# Binder replacements at a helical face of Cmr5

A tyrosine stands out on the helical face of the target, offering both a ring to pack against and a hydroxyl for hydrogen bonding. Basic side chains lie close by, as does a patch rich in alanine. The target is the CRISPR type III-B/RAMP module-associated protein Cmr5, from Bacillota.

Target sequence: MKQVCEKENNKTKTEYRALVRSLPSMIQTNGFAAVIAFLYAKRLKNTPHQKVYQTIFDWLKQQGILNSSDKEFIEAVTKQNRDGYKRMTWETMSLLDWLKRFAEGMIEVEPIKRQEAE

Starting minibinder, 66 residues: NSDSEADQERFMRLMRRAGGGNADRAVEDREDDPDELRRYLEEVVRLFVAERYEELVRLYLSVVNR

Computed backbone of the complex, before any changes:
């Protein structure tokens, strides 16, 4: 019961970690817009993809790269000029590095000793 | 094992071969047509969302070879 629920939550955390770890390489080899389209395409069927998609969108708006009035991330991506597109990519790479460390800390902090106490 | 995992692996194989990152850089470096970037990005998104990956590869190759 409680153990089953924690196992399912750990699976979700593991899927999130795997996604966040793979995205920087995907952006470098596949391009930023294609990776955002990938997240968009999977956002309705997979919670980690929706989480990351929304997190990137919110971050880019907060950094002033995207307009706070933009409603659709996927559409906002295609409206950027050359410098804006490069900046979106760069800022997203920085965010993903942070998210990767966060996801690793969330999972790795627990493996060595916190089985039952938590 | 899942369709999602199979689609991701196929995507990665296609994109490694076509070099979508190379295509992005090629369009970013061409400053003589500022609308080219917008048109390119719109087509990338459209083709990817529609799962028209072979056409996406052809787009990338056409951009890199231009």
């Amino acid at each position: 019961m409680k153990q089953v629920c924690e196992k399912e939550n750990n699976k979700t955390k593991t899927e999130y970690r795997a996604l966040v770890r793979s995205l920087p390489s995907m952006i470098q080899t596949n391009g930023f817009a294609a990776v955002i389209a990938f997240l968009y395409a999977k956002r309705l069927k997979n919670t980690p993809h929706q989480k990351v998609y929304q997190t990137i969108f919110d971050w880019l708006k907060q950094q002033g790269i995207l307009n706070s009035s933009d409603k659709e991330f996927i559409e906002a991506v295609t409206k950027q000029n050359r410098d804006g597109y490069k900046r979106m990519t760069w800022e997203t790479m920085s965010l993903l590095d942070w998210l990767k460390r966060f996801a690793e800390g969330m999972i790795e902090v627990e493996p060595i000793k916190r089985q039952e106490a938590e | 094992n899942s369709d999602s995992e199979a689609d991701q692996e196929r995507f990665m194989r296609l994109m490694r071969r076509a070099g979508g990152g190379n295509a992005d850089r090629a369009v970013e470096d061409r400053e003589d047509d500022p609308d080219e970037l917008r048109r390119y990005l719109e087509e990338v998104v459209r083709l990817f969302v529609a799962e028209r990956y072979e056409e996406l590869v052809r787009l990338y190759l056409s951009v890199v070879n231009r």

Binder helix 2 meets that tyrosine, target Y85. Helix 1 lies on target M26, N30 and F38, while helix 3 runs from target R82 across A33 and A34 to Y40. All structures and binding changes here are computational predictions, not observations. Each mutant is compared with the parent sequence, the best design up to that point.

## D24S and L41T

In this binder, D24S with L41T sharply reduces predicted binding. In the parent sequence, D24 hydrogen-bonds to target Y85 and the target F32 backbone, while L41 rests against target T78 and Y85. The mutant has no reliable pose. Shorter side chains may forfeit both kinds of contact, but their effects cannot be separated.

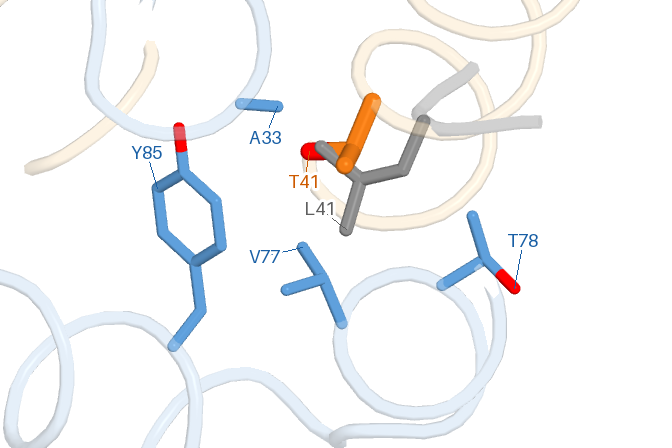
L41T beside target A33, T78 and Y85, with the old side chain gray, the new one orange and target residues blue. Each close-up shows one of several predicted models, with close polar atoms joined by dashes; some don't hold up in repeat predictions, and the text doesn't count them.

## E28K

Let's talk about E28K. It is predicted to hurt binding badly. Binder E28 lies against target Y85 and K86, with a backbone hydrogen bond to target R82. The lysine mutant cannot be placed with confidence, possibly because its positive charge is repelled by these basic neighbours.

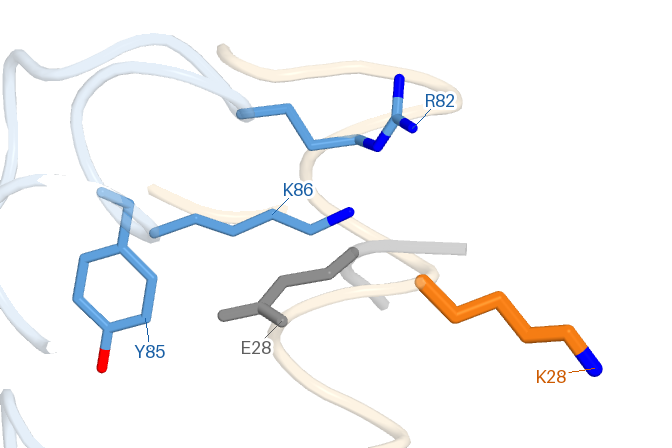
E28K laid onto the parent pose, with target R82, Y85 and K86.

## F11M and V49E

As far as predicted binding goes, F11M with V49E is highly detrimental. Binder F11 covers target M26 and N30, and binder V49 touches target Y40. No dependable complex emerges for the mutant. Losing the ring, adding charge at a packing contact, or both could be responsible.

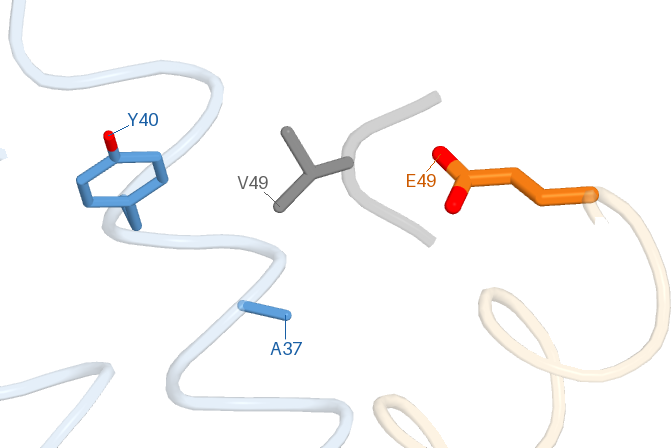
V49E laid onto the parent pose, near target A37 and Y40.

## L37D and F48Y

The outcome of L37D with F48Y is a large loss of computed binding. Binder L37 leans on target N81 and R82, and binder F48 on target A37 and F38. The mutant's placement is uncertain. Both replacements add polarity at packing positions, so either might contribute.

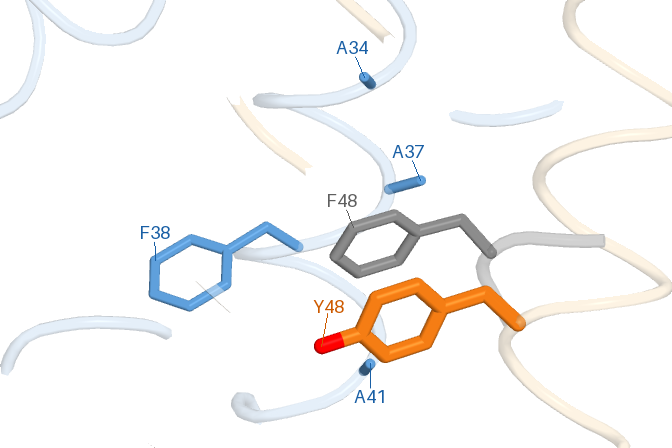
F48Y laid onto the parent pose, among target A34, A37, F38 and A41.

## G20H

In this binder, G20H greatly reduces predicted binding. G20 sits in a binder loop that only grazes target T29, N30 and G31, and histidine leaves no trustworthy pose. Such light contact explains little. The loop may need glycine's small size or backbone freedom.

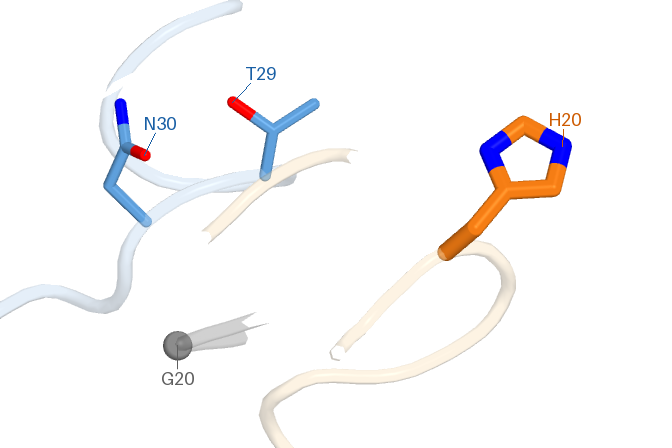
G20H laid onto the parent pose, beside target T29 and N30.

## L41R

Let's talk about L41R. It severely hurts modelled binding. Binder L41 fits against target T78 and Y85, whereas the arginine mutant finds no clear placement. A long, charged side chain probably suits this packing site poorly.

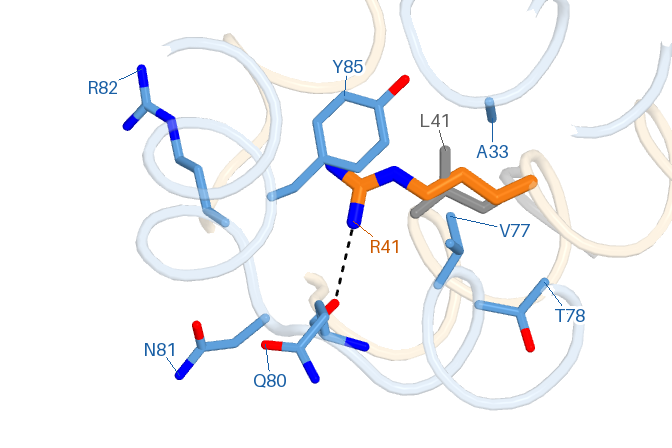
L41R with target T78, R82, Y85 and their neighbours.

## E28W

As far as predicted binding goes, E28W is detrimental, though less so than E28K. The glutamate's contacts with target R82, Y85 and K86 give way to an uncertain pose. Tryptophan offers nonpolar surface, but its rigid rings may be too bulky here.

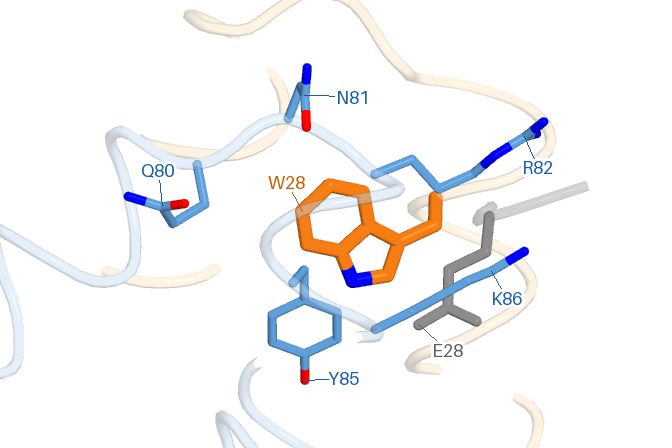
E28W near target R82, Y85 and K86.

## E28D

The outcome of E28D is a steep loss of predicted binding. Aspartate keeps the negative charge near target R82 and K86, yet gives no reliable complex. Charge alone therefore seems insufficient, and glutamate's extra methylene may matter for packing against target Y85 and K86.

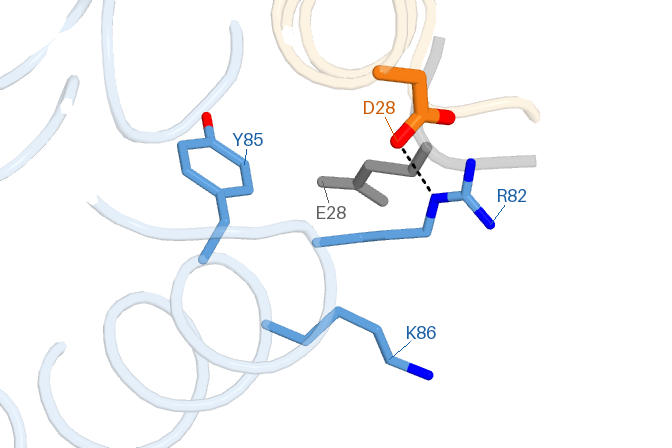
E28D beside target R82, Y85 and K86.

## L37D

In this binder, L37D alone strongly reduces computed binding. Leucine's packing against target N81 and R82 is replaced by an unresolved pose, suggesting that nonpolar contact matters more than an acid near the arginine. L37D is enough to account for the earlier loss with F48Y, whose own effect stays unknown.

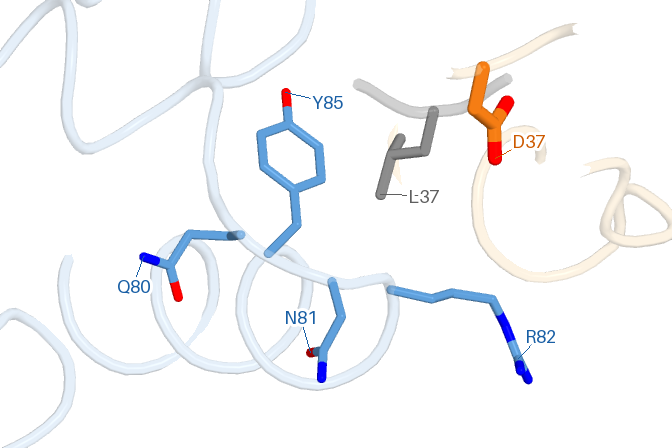
L37D laid onto the parent pose, with target Q80, N81, R82 and Y85.

## G20T

Let's talk about G20T. It is expected to hurt binding greatly. Glycine only brushes target T29 through G31, yet threonine, like histidine, leaves the binder without a convincing placement. Similar losses with such different side chains suggest a constraint on space or loop shape.

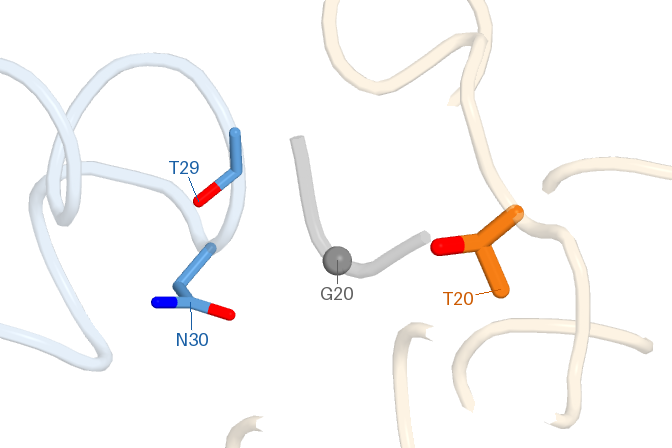
G20T laid onto the parent pose, beside target T29 and N30.

## E28Y

For predicted binding, E28Y is detrimental, though milder than E28K or E28D. Where glutamate lies along target Y85 and K86, tyrosine has no contacts that can be trusted. As with tryptophan, a ring may supply some useful surface in an awkward shape.

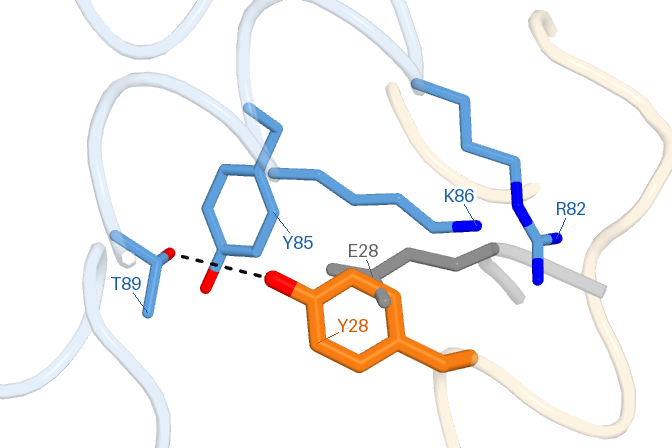
E28Y among target R82, Y85, K86 and T89.

## V44M

The outcome of V44M is a large loss of modelled binding. V44, on binder helix 3, sits against target A33 and A34, and the mutant has no well-defined pose. These alanines probably let the helix approach so closely that methionine lacks room.

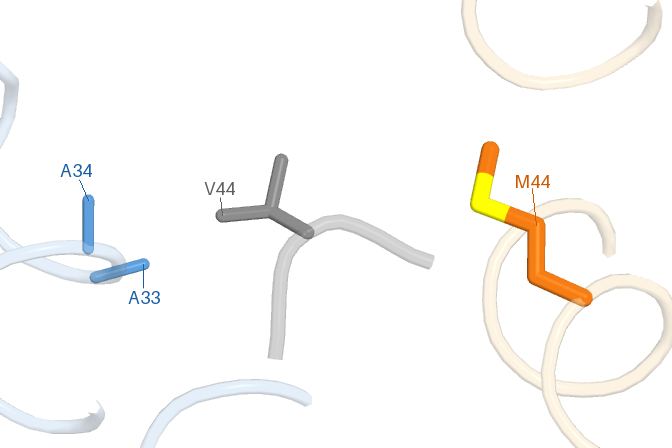
V44M laid onto the parent pose, facing target A33 and A34.

## L37Q and L41N

In this binder, L37Q with L41N sharply reduces predicted binding. Together the leucines cover target T78, N81, R82 and Y85, while the amides yield no credible complex. Lost hydrophobic packing is a likely cause, although neither replacement is isolated. The starting design remains the parent sequence.

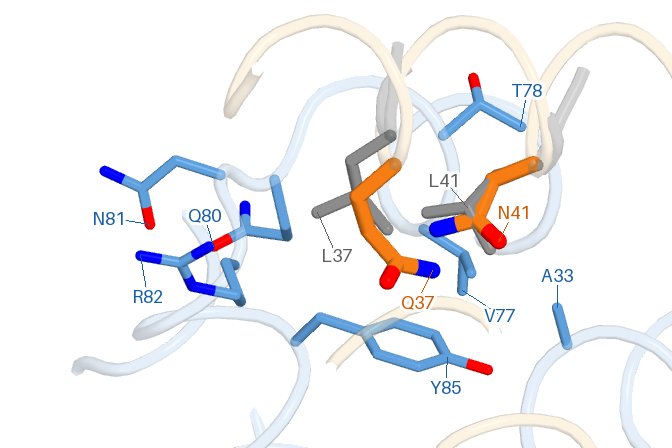
L37Q and L41N near target T78, N81, R82 and Y85.

## E28L

Let's talk about E28L. It greatly helps predicted binding. Binder L28 keeps the backbone hydrogen bond to target R82 and the packing against target Y85 and K86, and now packs against R82 as well.

Arginine and lysine have hydrocarbon stems beneath their charged tips. Leucine plausibly fits those stems better than the charged side chains or large rings tried here. E28L joins the parent sequence.

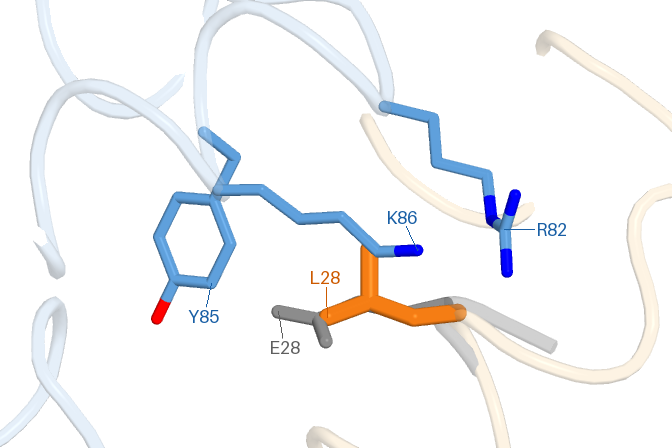
E28L with target R82, Y85 and K86.

## R25E

As far as computed binding goes, R25E is very detrimental. R25, on binder helix 2, makes only glancing contact with target Q28, and the mutant cannot be placed reliably. That contact does not explain the loss. Reversing the charge might disturb an already acidic helix.

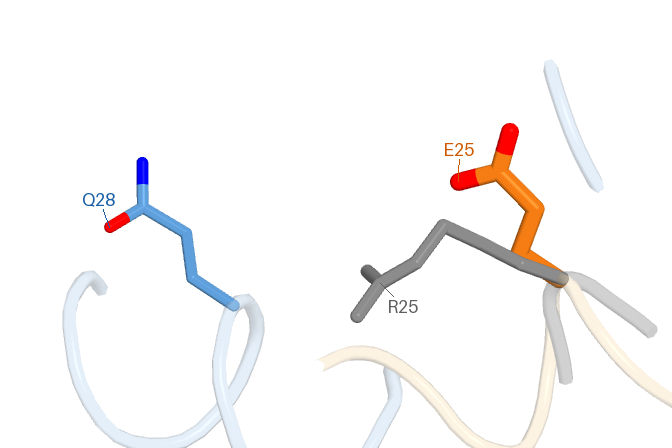
R25E beside target Q28.

## E31I and F48V

The outcome of E31I with F48V is a large gain in predicted binding. Binder loop residue E31 packs against target R82 and forms a salt bridge with it, whereas I31 makes a backbone hydrogen bond to it. Binder V48 retains the phenylalanine's contacts with target A37 and F38 and adds target A34.

The pose also shifts. Binder S4 gains a hydrogen bond to target H49, and binder D7 gains packing and a salt bridge with target K42. Binder M12 leaves target F38, binder L28 leaves target Y85, and binder G21 loses its backbone hydrogen bond with target T29. The smaller valine may let the binder reseat, but neither replacement can be credited alone. Both are carried forward.

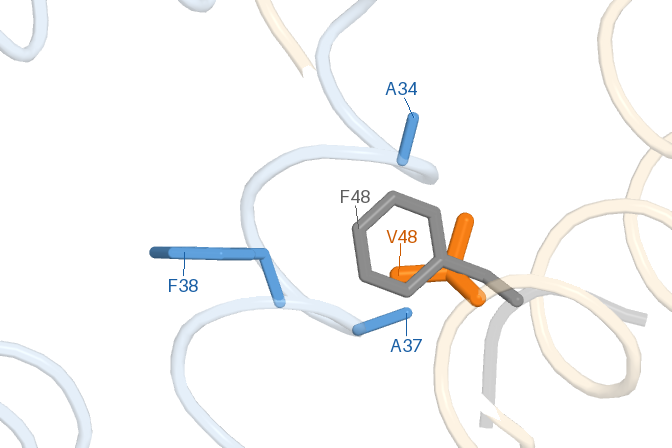
F48V against target A34, A37 and F38.

## I31Q

In this binder, I31Q reduces predicted binding. The backbone hydrogen bond to target R82 disappears, and glutamine scarcely reaches that residue. Binder A23 also loses its backbone bonds with target Q28 and T29 and its packing against target N30. Binder G20 and G21 gain backbone bonds with target T29, and binder L28 returns to target Y85, apparently without compensating. Isoleucine may hold the loop in a more useful shape, and it stays in the parent sequence.

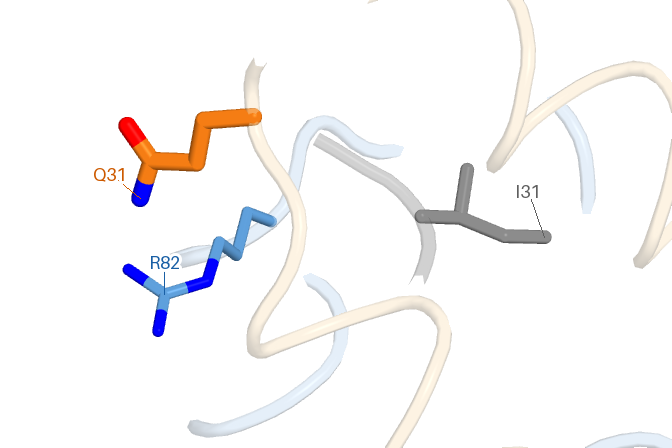
I31Q beside target R82, with the parent binder laid onto the new pose.

## F11M

Let's talk about F11M. It helps modelled binding and is carried forward. In the parent sequence, F11 touches target M26, N30, A34 and F38. Methionine keeps the packing with M26 and F38 and a backbone hydrogen bond to N30. Binder M15 gains contact with target T29, and binder V44 with target A33, perhaps because a flexible side chain lets the helices settle.

This points to V49E as the cause of the earlier paired loss, though the parent sequence has since changed.

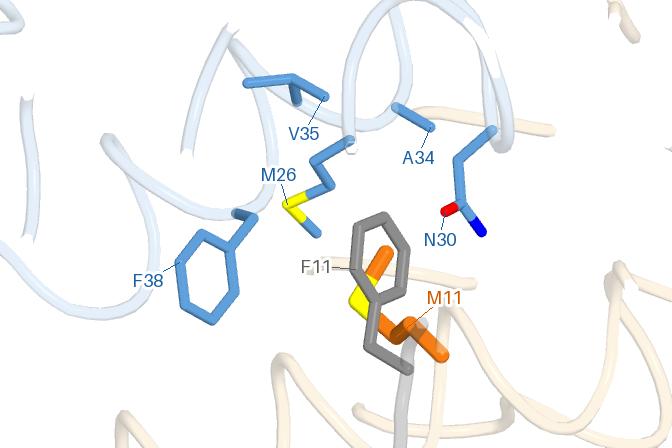
F11M among target M26, N30, A34 and F38.

## The design with F11M, E28L, E31I and F48V

The best design overall carries these four replacements. It has a confidently modelled interface and is predicted to bind far better than the start.

Final sequence: NSDSEADQERMMRLMRRAGGGNADRAVLDRIDDPDELRRYLEEVVRLVVAERYEELVRLYLSVVNR

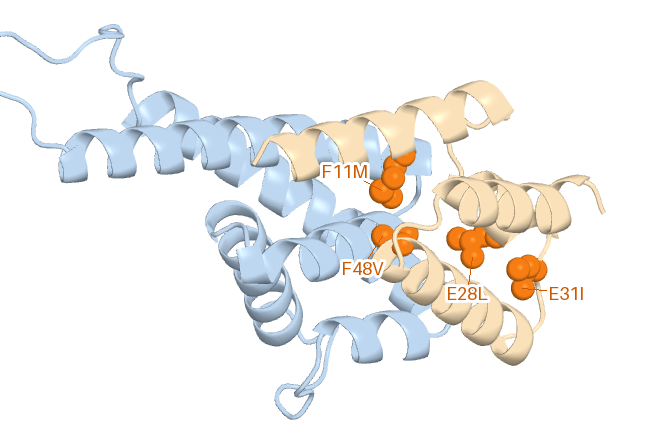
The whole final complex, with the target pale blue, the binder pale orange and side chains that differ from the start as orange spheres.

## What the predictions favor against Cmr5

Around target R82, Y85 and K86, the predictions favor medium-sized aliphatic side chains despite the positive charge: leucine at binder positions 28, 37 and 41, and isoleucine over glutamine at 31. Binder D24 supplies hydrogen bonds to target Y85 and the F32 backbone, though it is never varied alone.

Over target A33, A34, A37 and F38, the favored design uses compact valines at binder positions 44 and 48, the latter tested only alongside E31I. It places flexible binder M11 against target M26 and F38. At the edge, binder D7 and E51 form salt bridges with target K42, and binder S4 hydrogen-bonds to target H49, although their separate contributions are untested.

On the binder, the predictions argue against replacing G20, reversing the charge of R25, lengthening V44, or putting charged or aromatic residues at 28. They also disfavor polar or charged replacements of the L37 and L41 pair and, less certainly, an acid at 49.